Researcher: A phenylalanine juts from a loop of the target, a DUF1273 domain-containing protein from Oscillospiraceae, amid tyrosines and charged side chains.

The target sequence is MNFYTVSLFGHRILDSPKEAEERLFAFLRELFSAPEYGCLEFLVGRNGDFDLLAASVVKRLIRAFGGERATLVLVLPYPTAEWRKNESELLNYYDEVEIFEESAKRFYKDAIGARNRKMIDRSNLVVCWLRNEHGGTFQAIRYAKMQGRKIRNLAGESGA

The starting minibinder is MTYEFEGLPLTEEQAEELKALKEEVEESGFDAELIVEFLILLAKYEEGEGDPEFVAEELLADLKEVAEWYEDIGREEDAEEVKEVRKEVKEKL

The two are predicted to dock like this:
Amino acid sequence: MNFYTVSLFGHRILDSPKEAEERLFAFLRELFSAPEYGCLEFLVGRNGDFDLLAASVVKRLIRAFGGERATLVLVLPYPTAEWRKNESELLNYYDEVEIFEESAKRFYKDAIGARNRKMIDRSNLVVCWLRNEHGGTFQAIRYAKMQGRKIRNLAGESGA
Amino acid sequence: MTYEFEGLPLTEEQAEELKALKEEVEESGFDAELIVEFLILLAKYEEGEGDPEFVAEELLADLKEVAEWYEDIGREEDAEEVKEVRKEVKEKL
């Protein structure tokens, strides 16, 4: 079965979380509704406001369209304390959890960057909430552009 | 090394300074004082292009992540040191 893989990236701090939620939900609902995509696969982190928001939006859409329509995958850069303490709870919330590195030996920003590039390399589409031209989200999207990935930045859209 | 500070309006001198400090951080075995120095310097150079309030919030988020990372690897004293720095930075904002 072929998957249509979507990575979700955004800032760790959101000043307009309702706006981000509305735009993300509307766009992802279009993907869920489109018959030409096979099973959808969503890759998310757990590094801040957007990552948590994005997971919740995907969960709502899976609930609405059925569990066979999409898989929600948490991708961690290394085994975090939260993962080690709450493995069962996280696996109940996310359909899958992937851990990029076995231990946290690298500088944490480098580990996060490597995880982001792995997600992007696997993706057919990169969806993001990018408002500022700095930080990890910006660097991830710059990499996605260099790799020729399809990118949809929901923060840059007008309300039309 | 794939972290290149791309997207920041850094002069060649500023980029080399950040790279050198990052190398020193790595050579020290991720000394907490050096990591904090690196993050503060990074935030300083970001301020030239960004909203100062947003850049300050990014520094606070970075410090929180570093403290959590130290906890994840069992370096609790280093985690507490970074948390103290974060508190001091937050109080000055």

Modeller: All structures and outcomes here are computed, not measured. The binder's helices surround that residue, target Phe107, and its third helix runs past target Arg12, Tyr108 and Tyr78.

Researcher: What does p.Ile73Tyr do in the binder? Ile73, in the third helix, rests against target Ala104.

Modeller: The variant is predicted to bind more weakly. Tyrosine hydrogen-bonds to the Ala104 backbone, but binder Asp72 loses its packing with target Tyr78, so the ring may disturb its neighbour.

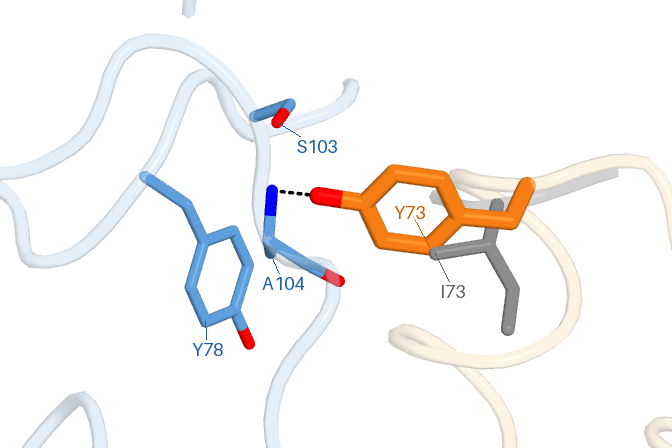
Binder p.Ile73Tyr near target Tyr78 and Ala104, with the old side chain gray, the new one orange and target residues blue. Here and below, any dashes link polar atoms that lie close in one sampled model; the text follows the consensus of the predictions, so the two can differ.

Researcher: And p.Glu57Asp with p.Glu58Lys, in the same helix? Glu57 grazes target Ile13, and Glu58 forms a salt bridge with target Arg12.

Modeller: The calculation disfavors the pair. Asp57 makes no lasting contact, and Lys58 sits near the target's positive Arg12 and Lys109. Repulsion is a likely cause, though neither mutation is isolated.

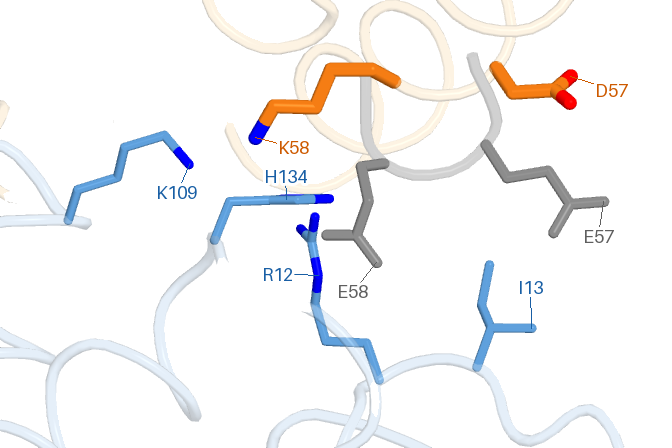
Binder p.Glu57Asp and p.Glu58Lys with target Arg12, Ile13 and Lys109.

Researcher: Binder Trp69 lies against target Tyr78 and Tyr108. What about p.Trp69Gln?

Modeller: The modelled interface deteriorates sharply, and the binder can no longer be placed reliably. Glutamine presumably cannot replace the broad ring that spans those tyrosines.

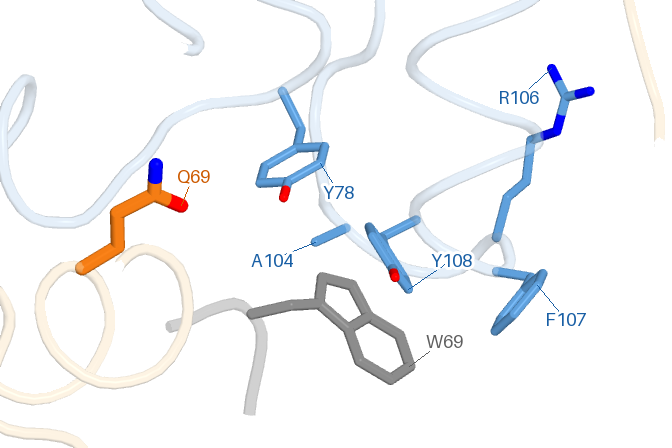
Binder p.Trp69Gln, overlaid on the earlier pose, with target Tyr78 and Tyr108.

Researcher: And p.Glu65Gln? Binder Glu65 packs against target Arg12 and Tyr108, and pairs with the arginine's charge.

Modeller: This is predicted to bind more tightly and becomes the current lead. Gln65 hydrogen-bonds to Arg12 and stays against Tyr108, while binder Val25 reaches target Phe107. With binder Glu58 and Asp62 already serving Arg12, a neutral amide may be easier to bury than another acid.

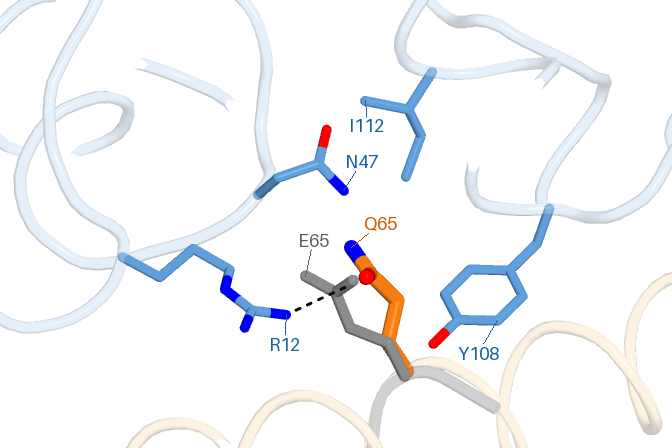
Binder p.Glu65Gln beside target Arg12 and Tyr108.

Researcher: Glu4, on the binder's first strand, makes a salt bridge with target Arg142. How does p.Glu4Arg fare?

Modeller: It is disfavored. The two arginines now lie close together, probably turning attraction into repulsion.

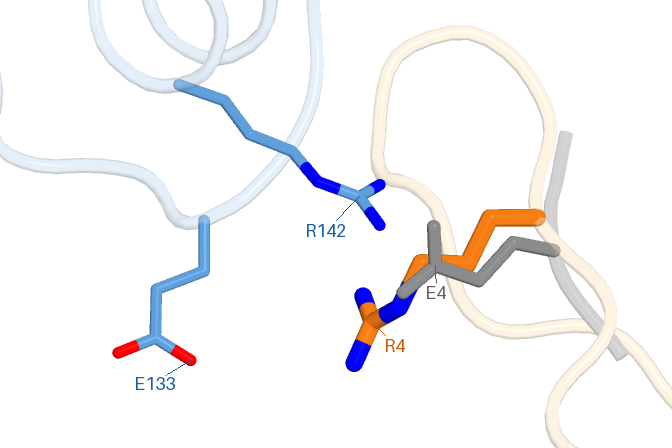
Binder p.Glu4Arg near target Glu133 and Arg142.

Researcher: What about p.Glu49Ile with p.Gln65Leu? Glu49, in a binder loop, brushes target His134, while Gln65 hydrogen-bonds to target Arg12 and touches Tyr108.

Modeller: Predicted binding is much weaker. Ile49 has no persistent partner, and Leu65 keeps Tyr108 but cannot hydrogen-bond to Arg12. That suggests position 65 needs a polar tip, although either mutation could contribute.

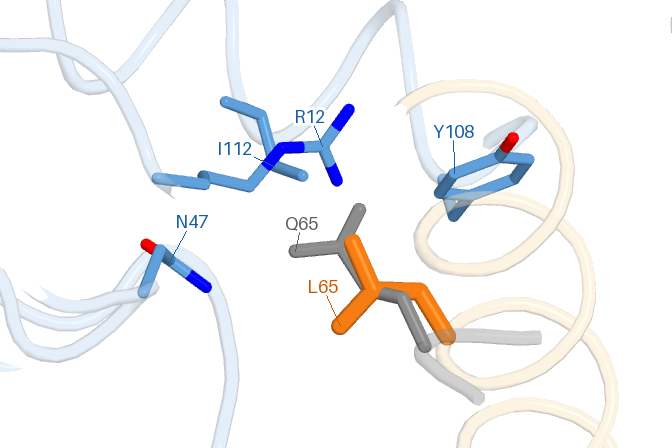
Binder p.Gln65Leu beside target Arg12 and Tyr108.

Researcher: With Gln65 in place, binder Ile73 still touches target Ala104. What does p.Ile73Tyr do here?

Modeller: The modelled interface deteriorates. Tyrosine reaches target Tyr78 and Ser103 and bonds to the Ala104 backbone, but binder contacts with target Phe107 and His134 rearrange. A local gain may cost fit elsewhere.

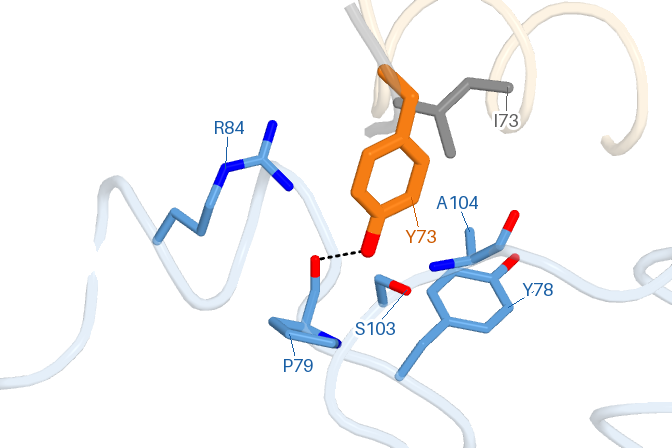
Binder p.Ile73Tyr with target Tyr78, Ser103 and Ala104.

Researcher: And p.Ala61Val, where the binder's third helix only skims target Arg12 and Ile13?

Modeller: The prediction is essentially unchanged, so Ala61 stays. Valine sits more snugly against both, but binder Glu57 leaves Ile13, perhaps cancelling the gain.

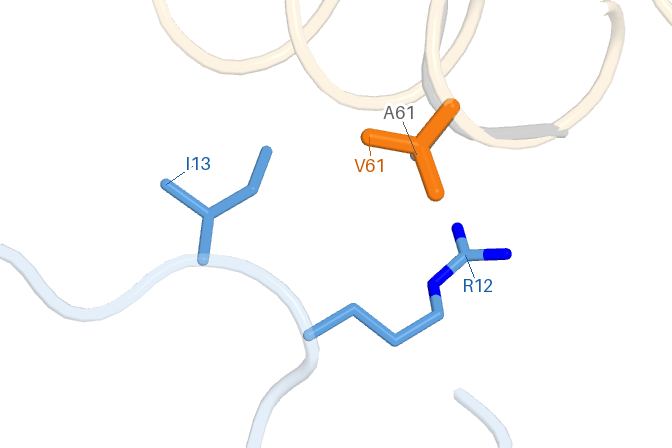
Binder p.Ala61Val beside target Arg12 and Ile13.

Researcher: How about p.Ile35Val with p.Val66Ala? Ile35, in the second helix, contacts target Phe107, and Val66, in the third, contacts Tyr108.

Modeller: The calculation favors the pair, and both enter the current lead. Each smaller residue keeps its partner, binder Ala61 and Gln65 settle against target Arg12, and the backbone of binder Asp62 hydrogen-bonds to Tyr108. Less bulk may let the helices approach more closely, but neither mutation can take sole credit.

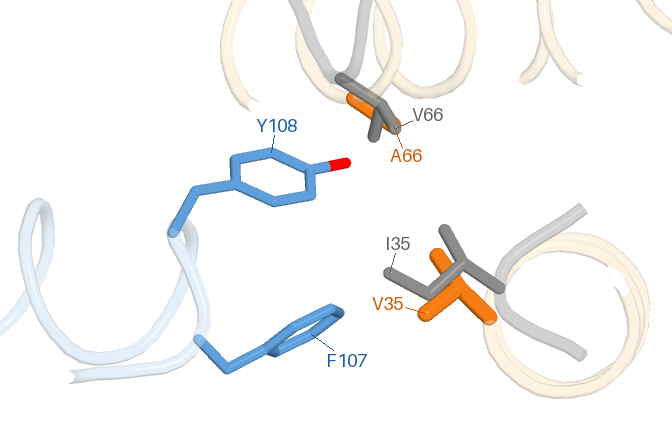
Binder p.Ile35Val and p.Val66Ala with target Phe107 and Tyr108.

Researcher: Binder Ile73 now only grazes target Ala104. What happens with p.Ile73Tyr?

Modeller: It is predicted to bind more weakly. The ring does meet Ala104, but binder Asp72 loses both its hydrogen bond and its packing with target Tyr78, possibly a poor exchange.

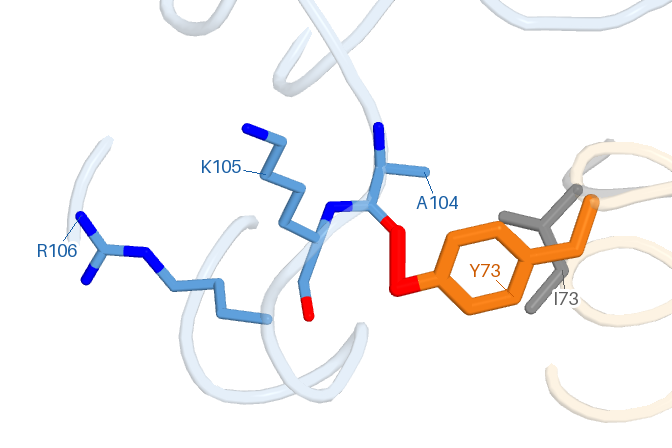
Binder p.Ile73Tyr near target Ala104, Lys105 and Arg106.

Researcher: Binder Ala66 sits against target Tyr108. And p.Ala66Gly?

Modeller: The modelled interface holds about level, and Ala66 is kept. Glycine hardly reaches Tyr108, so the methyl group seems to contribute little.

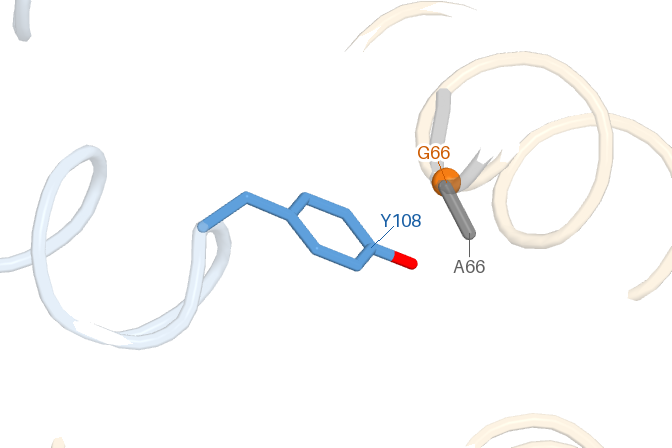
Binder p.Ala66Gly beside target Tyr108.

Researcher: What of p.Glu58Asp? Binder Glu58 forms a salt bridge with target Arg12 and leans on His134.

Modeller: Tighter binding is predicted, making this the current lead. Asp58 gives up the salt bridge and hydrogen-bonds to His134, while binder Glu6 and Phe30 gain packing with target Gly135 and Arg106, respectively. The shorter acid may suit the histidine better, with binder Asp62 still balancing Arg12.

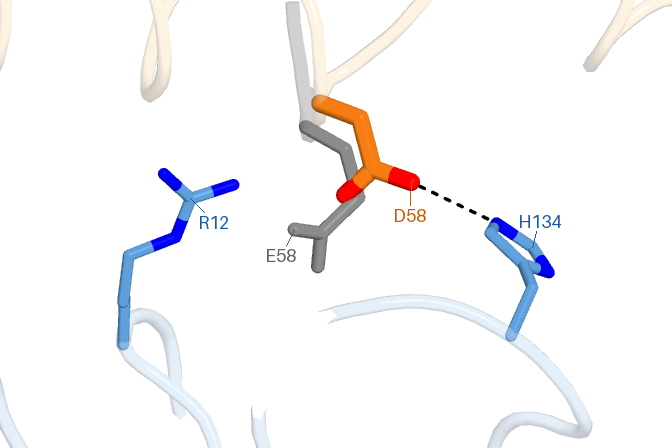
Binder p.Glu58Asp with target Arg12 and His134.

Researcher: And p.Glu6Asp with p.Ile73Tyr? Glu6, in a binder loop, pairs with target Lys109, packs against Gly135 and shares a backbone hydrogen bond with it. Ile73 touches target Ala104.

Modeller: The combination is disfavored. Asp6 merely brushes target Gly135 and Gln139, apparently too short for Lys109, while Tyr73 bonds to the Ala104 backbone. Tyrosine alone is disfavored in earlier designs, so the cost of Asp6 is uncertain.

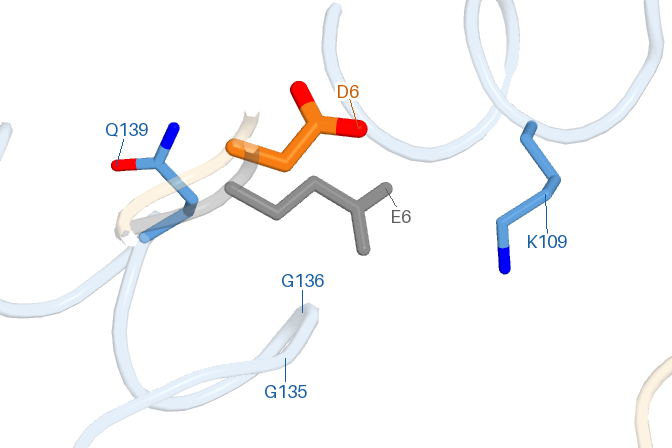
Binder p.Glu6Asp near target Lys109, Gly135 and Gln139.

Researcher: Then what does p.Ile73Tyr do alone in this lead, starting from that contact with target Ala104?

Modeller: Predicted binding weakens, even with Glu6 intact. Tyrosine packs against target Tyr78 and Ala104, but binder Val25 leaves target Phe107 and Glu6 loses packing with Gly135. The ring may shift the binder, though no single lost contact explains every tyrosine variant.

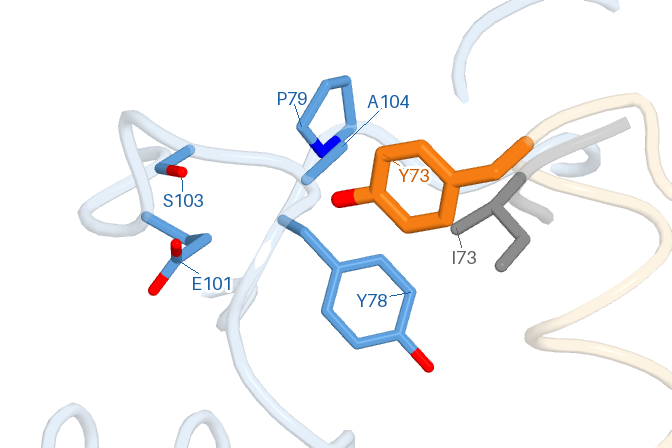
Binder p.Ile73Tyr with target Tyr78 and Ala104.

Researcher: Binder Trp69 now touches target Phe107 as well as Tyr78 and Tyr108. How does p.Trp69Gln fare here?

Modeller: The calculation strongly disfavors it and yields no dependable placement. The gains elsewhere seem unable to replace this aromatic anchor.

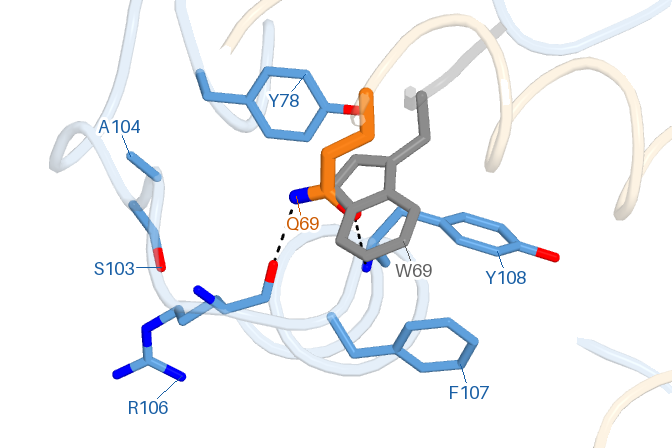
Binder p.Trp69Gln with target Tyr78, Phe107 and Tyr108.

Researcher: What about p.Glu6Met with p.Ala66Met? Glu6 holds target Lys109 and Gly135, and Ala66 meets target Tyr108.

Modeller: The modelled interface deteriorates greatly. Met6 touches Lys109 without a salt bridge and loses Gly135. Met66 keeps Tyr108, but binder Gln65 no longer packs against target Arg12. Lost charge pairing and crowding are both plausible, and this variant cannot separate them.

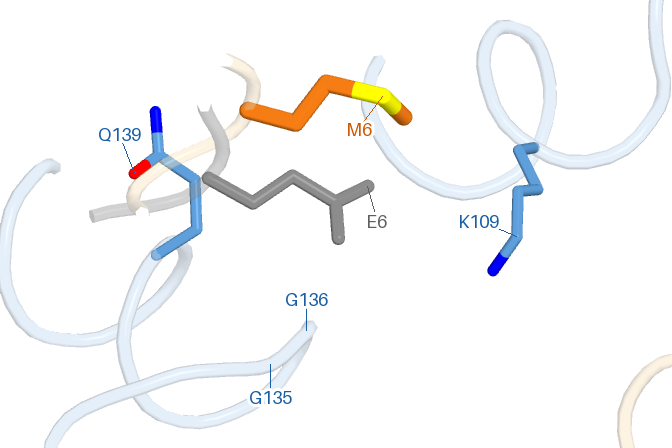
Binder p.Glu6Met near target Lys109 and Gly135.

Researcher: And p.Asp62Ile? Binder Asp62 forms salt bridges with target Arg12 and Lys109, and its backbone bonds to Tyr108.

Modeller: It is predicted to bind far more weakly, with no trustworthy pose. Isoleucine would put a hydrocarbon between positive groups that probably need an acidic partner.

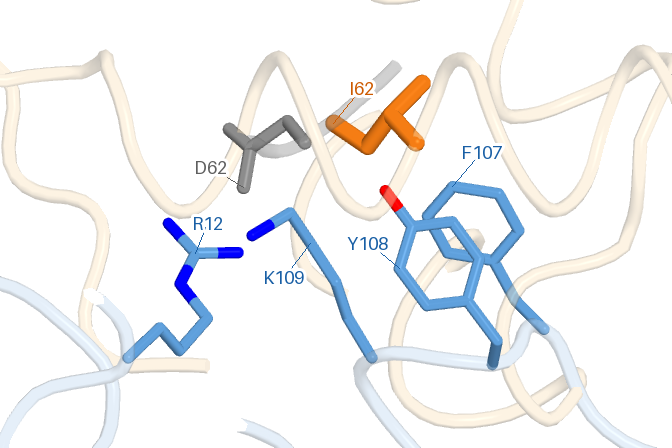
Binder p.Asp62Ile, overlaid on the earlier pose, with target Arg12, Tyr108 and Lys109.

Researcher: Leu39, in the binder's second helix, only lightly touches target Tyr108 and Lys109. What does p.Leu39Ala do?

Modeller: The calculation disfavors it. Alanine loses those contacts, binder Glu4 loses its salt bridge with target Arg142, and Glu6 leaves target Gly135. Leucine may help position that part of the binder.

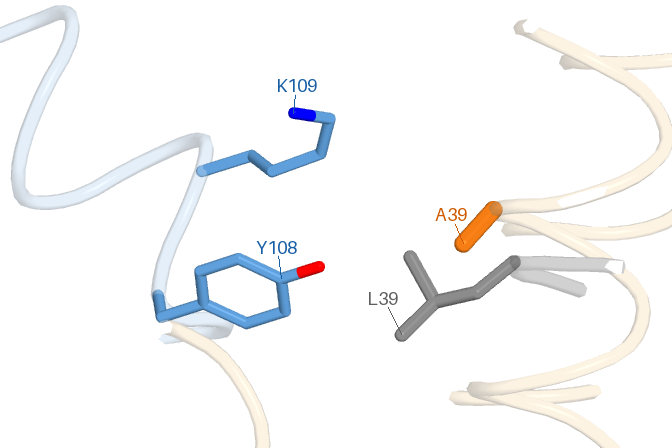
Binder p.Leu39Ala near target Tyr108 and Lys109.

Researcher: Which design comes out best overall?

Modeller: The one carrying p.Ile35Val, p.Glu58Asp, p.Glu65Gln and p.Val66Ala. It is predicted to bind far more tightly than the start, with a confidently modelled interface.

Its sequence is MTYEFEGLPLTEEQAEELKALKEEVEESGFDAELVVEFLILLAKYEEGEGDPEFVAEDLLADLKQAAEWYEDIGREEDAEEVKEVRKEVKEKL

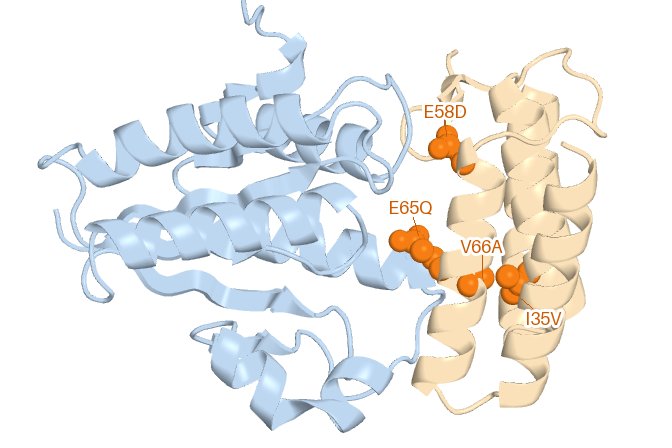
The final complex, with the target pale blue, the binder pale orange and side chains that differ from the start as orange spheres.

Researcher: So what does this target want from a binder?

Modeller: The predictions favor two anchors on the third helix: Trp69 against target Tyr78, Phe107 and Tyr108, and Asp62 between target Arg12 and Lys109. Around them, they favor neutral, polar Gln65 for target Arg12, short acidic Asp58 for target His134, and glutamates at binder positions 4 and 6 for target Arg142 and Lys109. Binder Val25, Phe30, Val35 and Phe38 give target Phe107 a nonpolar setting, Asp72 holds the loop around target Tyr78, and position 66 does well with a small residue.

They argue against positive charges facing the target's arginines, nonpolar replacements for those polar partners, trimming binder Trp69 or Leu39, and tyrosine at binder position 73, whose extra contacts never bring a predicted gain.